Researcher: The target is a YlxR domain-containing protein: MKIVEIVPRARSKLYGTLVAKEAAIRKSGRGTYVRVGRKSQRAARWKHKKFKGTLALTRGDSDAVTAKVRATTPEDERKLLSSFLGFVDRHAGDQVTTITIHYR

The starting binder is a nanobody, numbered sequentially along its chain: EVQLVESGGGLVKPGGSLRLSCAASGFIVEFINLAWFRQAPGKEREFVSAIAVDDSTHYADSVKGRFTISRDNAKNSLYLQMNSLRAEDTAVYYCARSSRLLLNRAVSSFPYWGQGTLVTVSS

Structure prediction before any mutation:
Amino acid sequence: MKIVEIVPRARSKLYGTLVAKEAAIRKSGRGTYVRVGRKSQRAARWKHKKFKGTLALTRGDSDAVTAKVRATTPEDERKLLSSFLGFVDRHAGDQVTTITIHYR
Amino acid sequence: EVQLVESGGGLVKPGGSLRLSCAASGFIVEFINLAWFRQAPGKEREFVSAIAVDDSTHYADSVKGRFTISRDNAKNSLYLQMNSLRAEDTAVYYCARSSRLLLNRAVSSFPYWGQGTLVTVSS
């Protein structure tokens, strides 16, 4: 498992931006993720359509985002991590100050 | 608001078992380092067990093999299964929440606490 900690810029709505962007891309039919489980304002769970794995995201204190990256193989987990980092950079990079990856 | 409510304490004979529960609200247990601490009369709070964000489990040497920490993400709750209880396990048990991603066993690294539940192991 890898854990990604994302620190937002001041007054950013980082969690909301990420969840809203995923939903918009998915509704356009071009998304790489599918949201699974119940809707929540504080947590989201995404499955990747291609790589066998899941992303579990939560909005923490001060609107920091923590993501748990888990897959069935180390290779799929690396691919899922790279996909997620690219998603964050493309869609919310101007709202982020720091990304920390904890290898577990 | 962050709340932690312990339950399941009581009186039990040596060699017996108890299961402690900690109901959490105001945060999602899946994304937080959670711990059990205990405090015997006249002693400082001591680390008992923790479950980290990465699902790793940690135990004080005195409880390894006898106690099992777990969490239920659907019920947003933390548990401590205590088996083979001894008189020295008599204490008030506290559920605690860290605000940091890296696990540290020091009391000072846990800013949020429940009110505690009393476990008495006595003949």

How does it sit?

Modeller: It has no reliable placement on the target. All structures and effects on binding here are a model's presumably reasonable guesses, not measurements.

Researcher: Does p.Val53Leu/p.Asp55Tyr, in the binder's CDR2, damage the interface?

Modeller: Yes, predicted binding suffers. Both side chains grow and a negative charge disappears, but neither design is placed well enough for contacts to explain why.

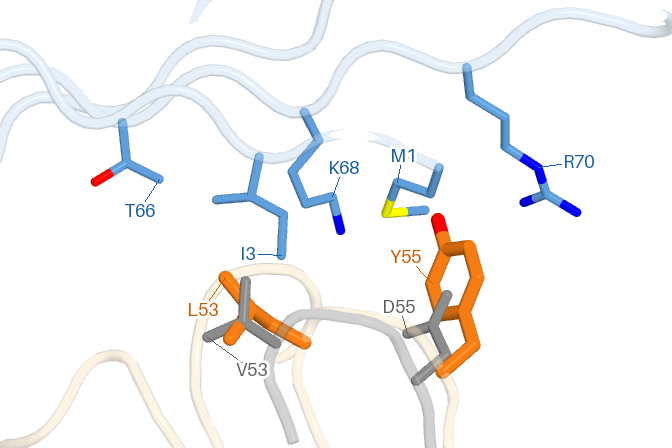
The p.Val53Leu/p.Asp55Tyr swaps near target Ile3, Lys68 and Arg70, with old side chains gray, new ones orange and target residues blue. Only one of the repeated predictions is pictured each time, with dashes for its possible hydrogen bonds; the text counts only contacts that most of the models share.

Researcher: Good or bad for binding: p.Val53Ile?

Modeller: Good, the prediction says, and this becomes the working design. A pose emerges in which binder Ile53 rests against target Lys68 and shares a backbone hydrogen bond with it. The extra carbon may improve packing along lysine's hydrocarbon stem.

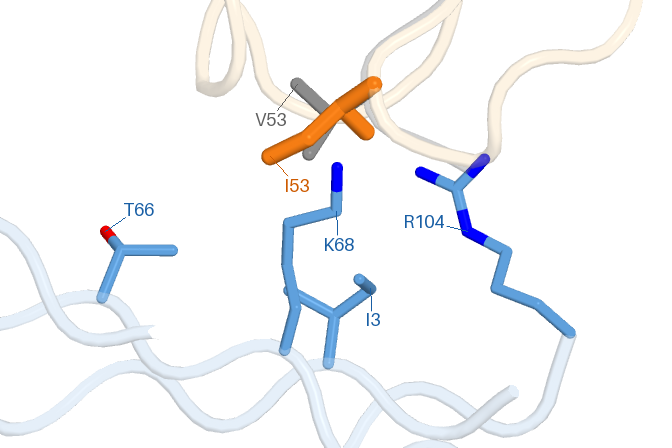
The p.Val53Ile swap near target Ile3, Thr66 and Lys68.

Researcher: Does p.Glu30Ser, in CDR1, make the binder stickier?

Modeller: No, it is predicted to be less sticky. Binder Glu30 forms salt bridges with target Arg45 and Lys68, plus a backbone hydrogen bond to the latter. Short, neutral serine cannot pair with those charges, perhaps explaining why the pose becomes uncertain.

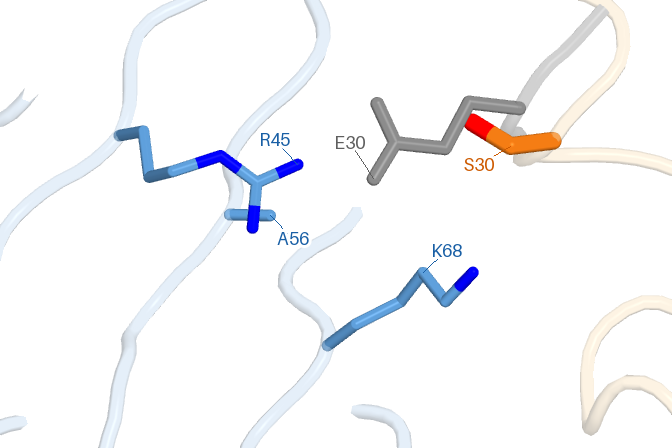
The p.Glu30Ser swap near target Arg45 and Lys68.

Researcher: Is p.Leu101Ile, in CDR3, an upgrade or a downgrade?

Modeller: A predicted upgrade, and it is kept. Both side chains lie against target Ile3, Glu5 and His102, so the contacts don't explain the gain. Branching nearer the backbone may fit better.

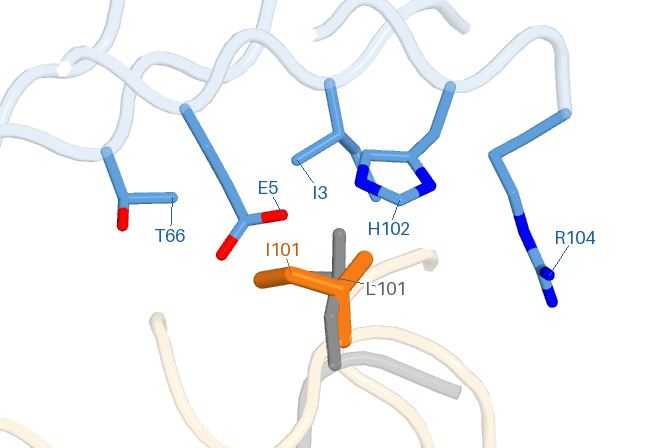
The p.Leu101Ile swap near target Ile3, Glu5 and His102.

Researcher: Claim: p.Phe31Leu/p.Ile101Tyr beats the working design. Agree or disagree?

Modeller: Disagree; modelled binding is far worse, with no dependable pose. Binder Phe31, in CDR1, covers target Ala56, Leu57, Thr58 and Lys68. Leucine lacks its broad ring, while tyrosine adds bulk at binder position 101. Either could be responsible.

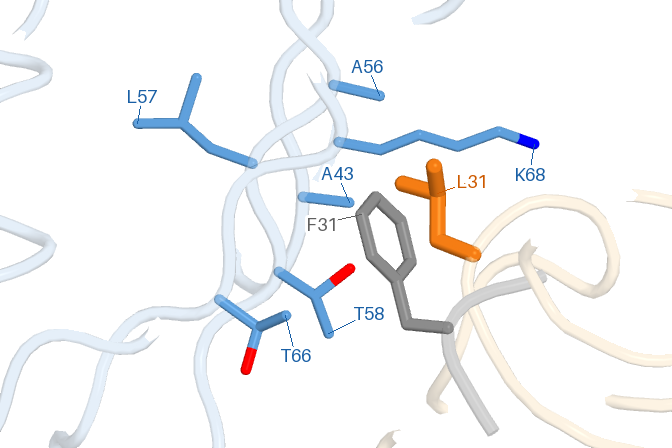
The p.Phe31Leu swap near target Ala56, Leu57 and Thr58.

Researcher: Tighter or looser after p.Gly26Glu/p.Glu30Leu?

Modeller: Much looser in the prediction, and the placement becomes unclear. Leucine cannot replace binder Glu30's salt bridges. Binder Gly26 only grazes target Arg42, but losing its flexibility could also disturb CDR1.

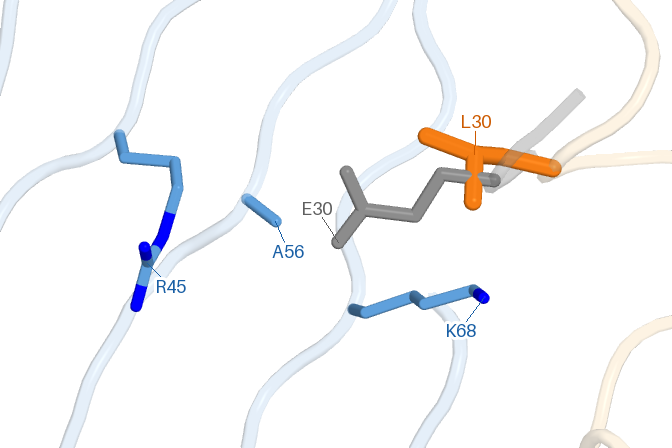
The p.Glu30Leu swap near target Arg45 and Lys68.

Researcher: Does p.Phe31Asp/p.Ile53Phe harm the interface?

Modeller: Yes, predicted binding suffers greatly, leaving no trustworthy pose. Aspartate puts a charge where the binder's ring packed, and phenylalanine may crowd the spot binder Ile53 occupies against target Ile3 and Lys68. Their effects can't be separated.

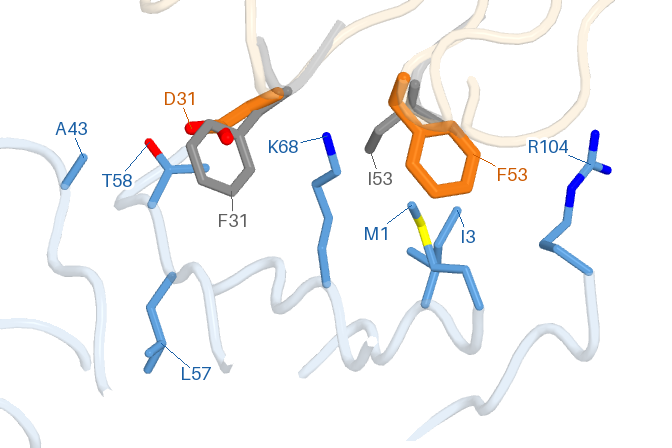
The p.Phe31Asp/p.Ile53Phe variant laid onto the earlier pose, near target Ile3, Leu57 and Lys68.

Researcher: Good or bad: p.Ile101Tyr alone?

Modeller: Bad for computed binding, and the pose is again uncertain. The ring may be too bulky beside target Ile3, Glu5 and His102. The drop is smaller than when paired with p.Phe31Leu, suggesting that swap adds harm.

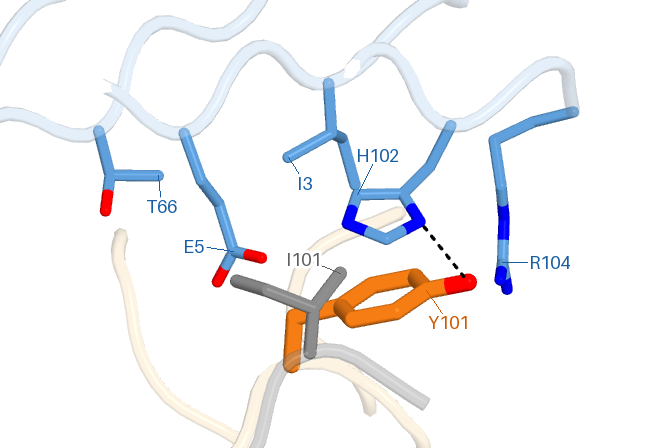
The p.Ile101Tyr swap near target Ile3, Glu5 and His102.

Researcher: Does p.Gly26Tyr/p.Ile101His make it stickier?

Modeller: No, far less sticky as modelled, without a settled placement. Polar histidine may pack poorly against target Ile3, or tyrosine may strain CDR1 near target Arg42.

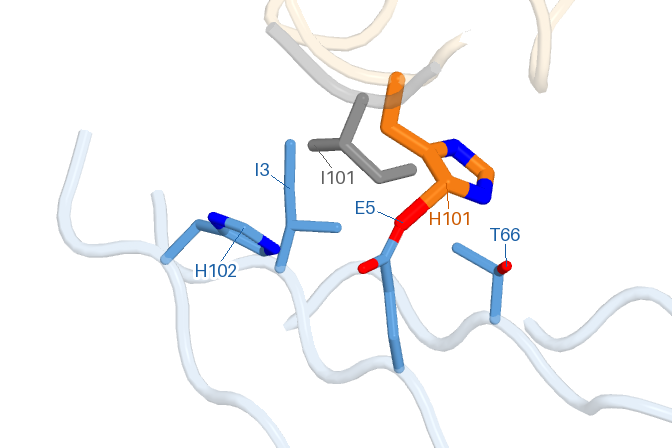
The p.Ile101His swap near target Ile3, Glu5 and His102.

Researcher: Upgrade or downgrade: p.Ile32Tyr, in CDR1?

Modeller: A predicted upgrade, which joins the working design. Binder Ile32 has no consistent target contact, whereas tyrosine brushes target Arg59, Gly60 and Asp61. Its reach may help, though such light contact is a thin explanation.

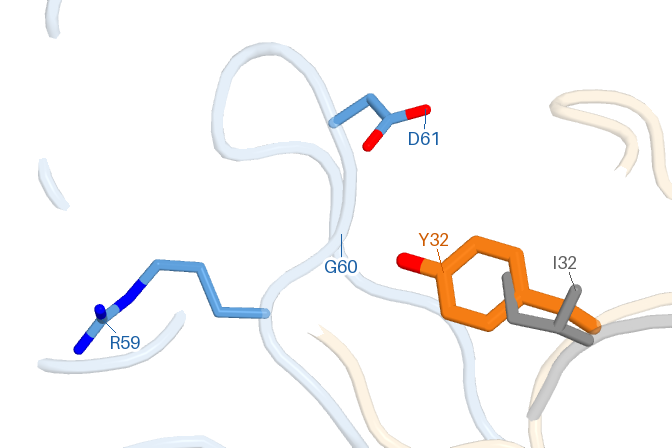
The p.Ile32Tyr swap near target Arg59, Gly60 and Asp61.

Researcher: Claim: p.Arg97Tyr/p.Leu102Pro, in CDR3, makes a better binder. Agree?

Modeller: Disagree; it is expected to bind worse. Binder Arg97's salt bridge to target Asp61 goes, as does binder Leu102's light touch on target Arg104. Elsewhere, target Lys68 switches its salt bridge from binder Glu30 to Asp55 and loses packing with binder Ile53, while binder Ile101 leaves target Ile3. The lost charge or proline's rigid backbone could be the cause.

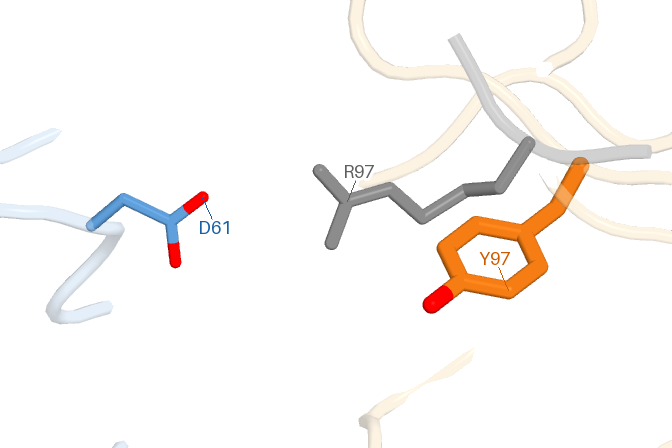
The p.Arg97Tyr swap near target Asp61.

Researcher: Tighter or looser after p.Ser109Ala?

Modeller: Neither, really, by the prediction, so serine stays. Neither residue holds a contact with the target from this CDR3 position, so the hydroxyl probably matters little.

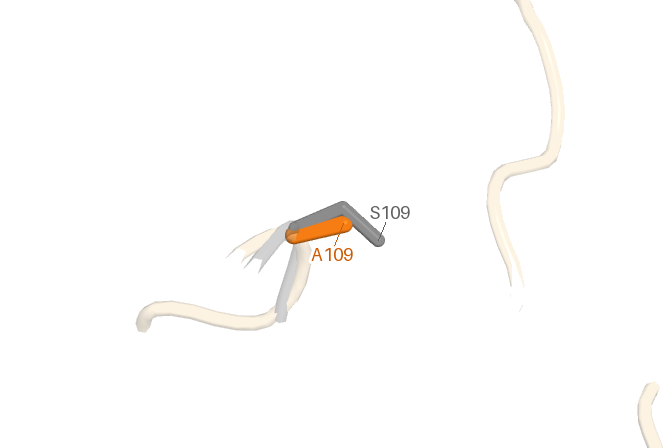
The p.Ser109Ala swap, with no target residue close enough to draw.

Researcher: Does p.Phe31Val damage the interface?

Modeller: Yes, predicted binding suffers badly. Binder Phe31 now spans target Ala43, Ala56, Leu57, Thr58 and Lys68. Valine is hydrophobic too, but probably too small to cover that stretch of strands, and no clear pose remains.

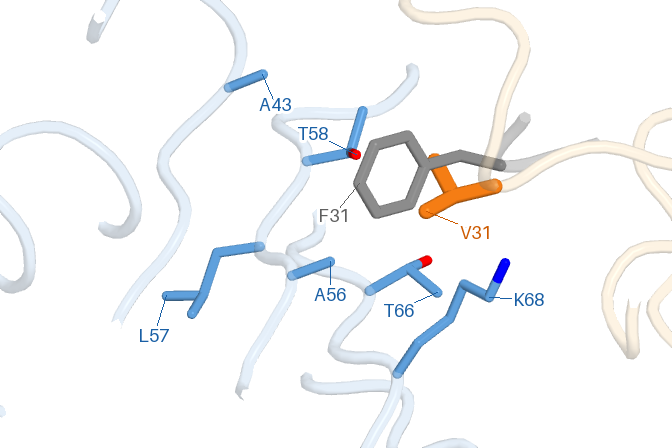
The p.Phe31Val swap near target Ala43, Ala56 and Leu57.

Researcher: Good or bad: p.Ile28Leu/p.Thr57Ile?

Modeller: Good for modelled binding, and both carry forward. In CDR1, binder Leu28 meets target Arg42 and Ala43 just as isoleucine does, while CDR2 position 57 has no lasting target contact either way. Target Lys68 trades its salt bridge from binder Glu30 to Asp55, but that also happens in the p.Arg97Tyr/p.Leu102Pro variant. The gain is unexplained, and neither swap can take sole credit.

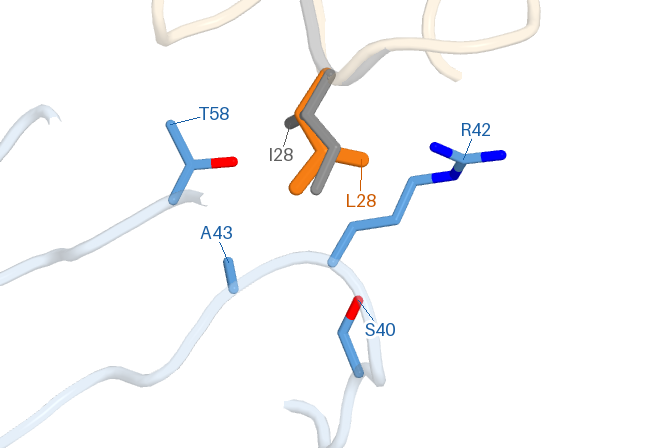
The p.Ile28Leu swap near target Arg42 and Ala43.

Researcher: Is the binder stickier with p.Ile53Met?

Modeller: No, it is computed to be less sticky. Methionine keeps the contact with target Ile3 and the backbone hydrogen bond to target Lys68, but stops packing against that lysine. A stiffer, branched side chain seems to suit this spot.

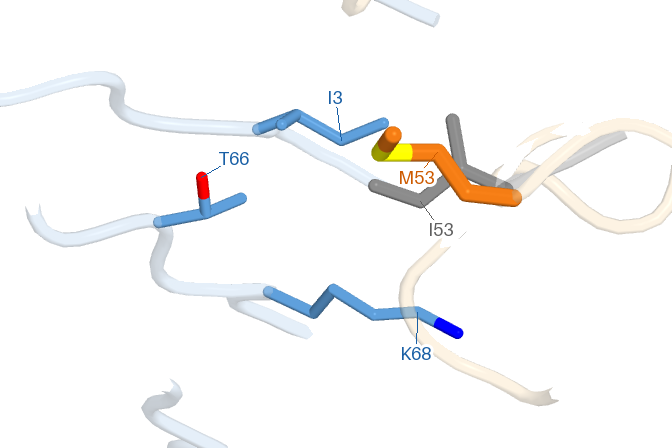
The p.Ile53Met swap near target Ile3 and Lys68.

Researcher: Is p.Leu102Tyr an upgrade or a downgrade?

Modeller: A predicted downgrade. Leucine only skims target His102 and Arg104, while tyrosine presses against both and hydrogen-bonds to the histidine. The contacts don't explain the loss; added contact need not mean improvement.

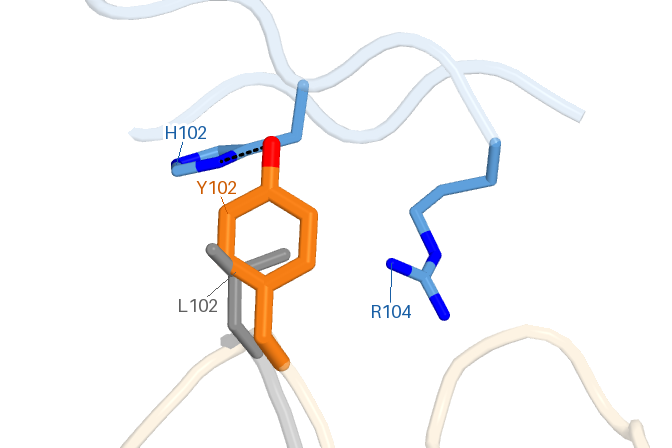
The p.Leu102Tyr swap near target His102 and Arg104.

Researcher: Claim: p.Ile101Trp improves on the working design. Agree or disagree?

Modeller: Disagree; predicted binding is far worse. Binder Ile101 now sits against target Ile3 and His102. Tryptophan meets target Glu5, His102 and Arg104, hydrogen-bonding to the histidine, but gives up Ile3. Compact hydrophobic packing may be worth more here.

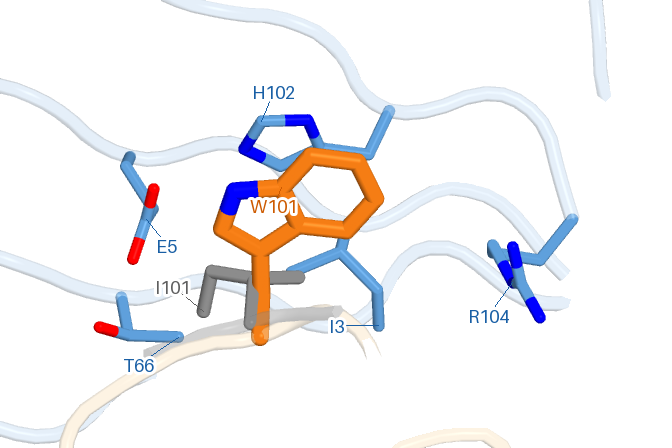
The p.Ile101Trp swap near target Ile3, His102 and Arg104.

Researcher: Tighter or looser after p.Leu28Thr/p.Ile101Leu?

Modeller: Looser, as modelled. Binder Thr28 only grazes target Arg42, Ala43 and Thr58, and binder Phe31 loses target Ala43. Binder Leu101 keeps target Ile3 and His102 and adds Glu5. Thinner CDR1 packing may hurt, but leucine already trails isoleucine at 101, so both swaps could contribute.

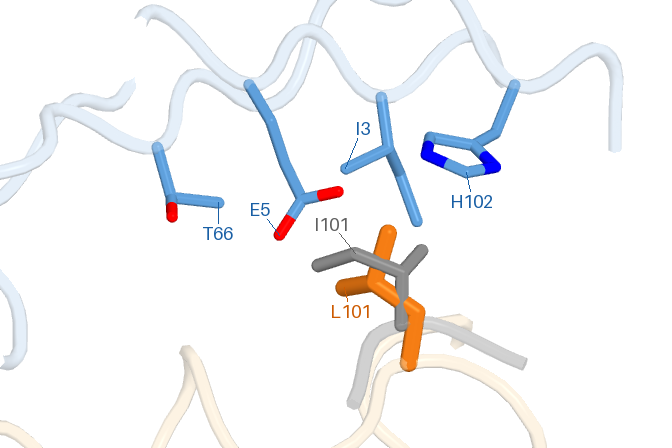
The p.Ile101Leu swap near target Ile3, Glu5 and His102.

Researcher: Which design is best overall?

Modeller: The one carrying p.Ile28Leu/p.Ile32Tyr/p.Val53Ile/p.Thr57Ile/p.Leu101Ile: EVQLVESGGGLVKPGGSLRLSCAASGFLVEFYNLAWFRQAPGKEREFVSAIAIDDSIHYADSVKGRFTISRDNAKNSLYLQMNSLRAEDTAVYYCARSSRILLNRAVSSFPYWGQGTLVTVSS

It is predicted to bind far better than the start, with moderate confidence in its interface.

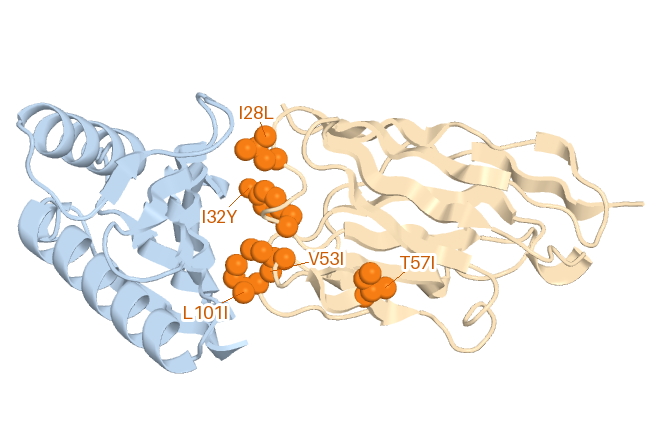
The final complex, with the target pale blue, the binder pale orange and side chains changed from the start as orange spheres.

Researcher: What does this target want from a binder?

Modeller: The predictions favor well-fitted hydrophobic side chains against its strands: the binder's Phe31 ring over target Ala43, Ala56, Leu57, Thr58 and Lys68, binder Ile53 against target Ile3 and Lys68, and binder Ile101 against target Ile3 and His102. They also favor tyrosine at binder position 32, and Leu28 and Ile57 as a pair.

Complementary charges accompany that packing. Binder Glu30 pairs with target Arg45, binder Asp54 with target Arg104, and binder Asp55 with target Lys68 and Arg70. Target Asp61 takes a salt bridge from binder Arg97 and a hydrogen bond from binder Ser99. Of these, only Glu30 is supported by a single swap.

The predictions argue against neutralizing binder Glu30, shrinking Phe31, or placing methionine at 53, aromatic rings at 101 or tyrosine at 102, even where a larger side chain adds contacts.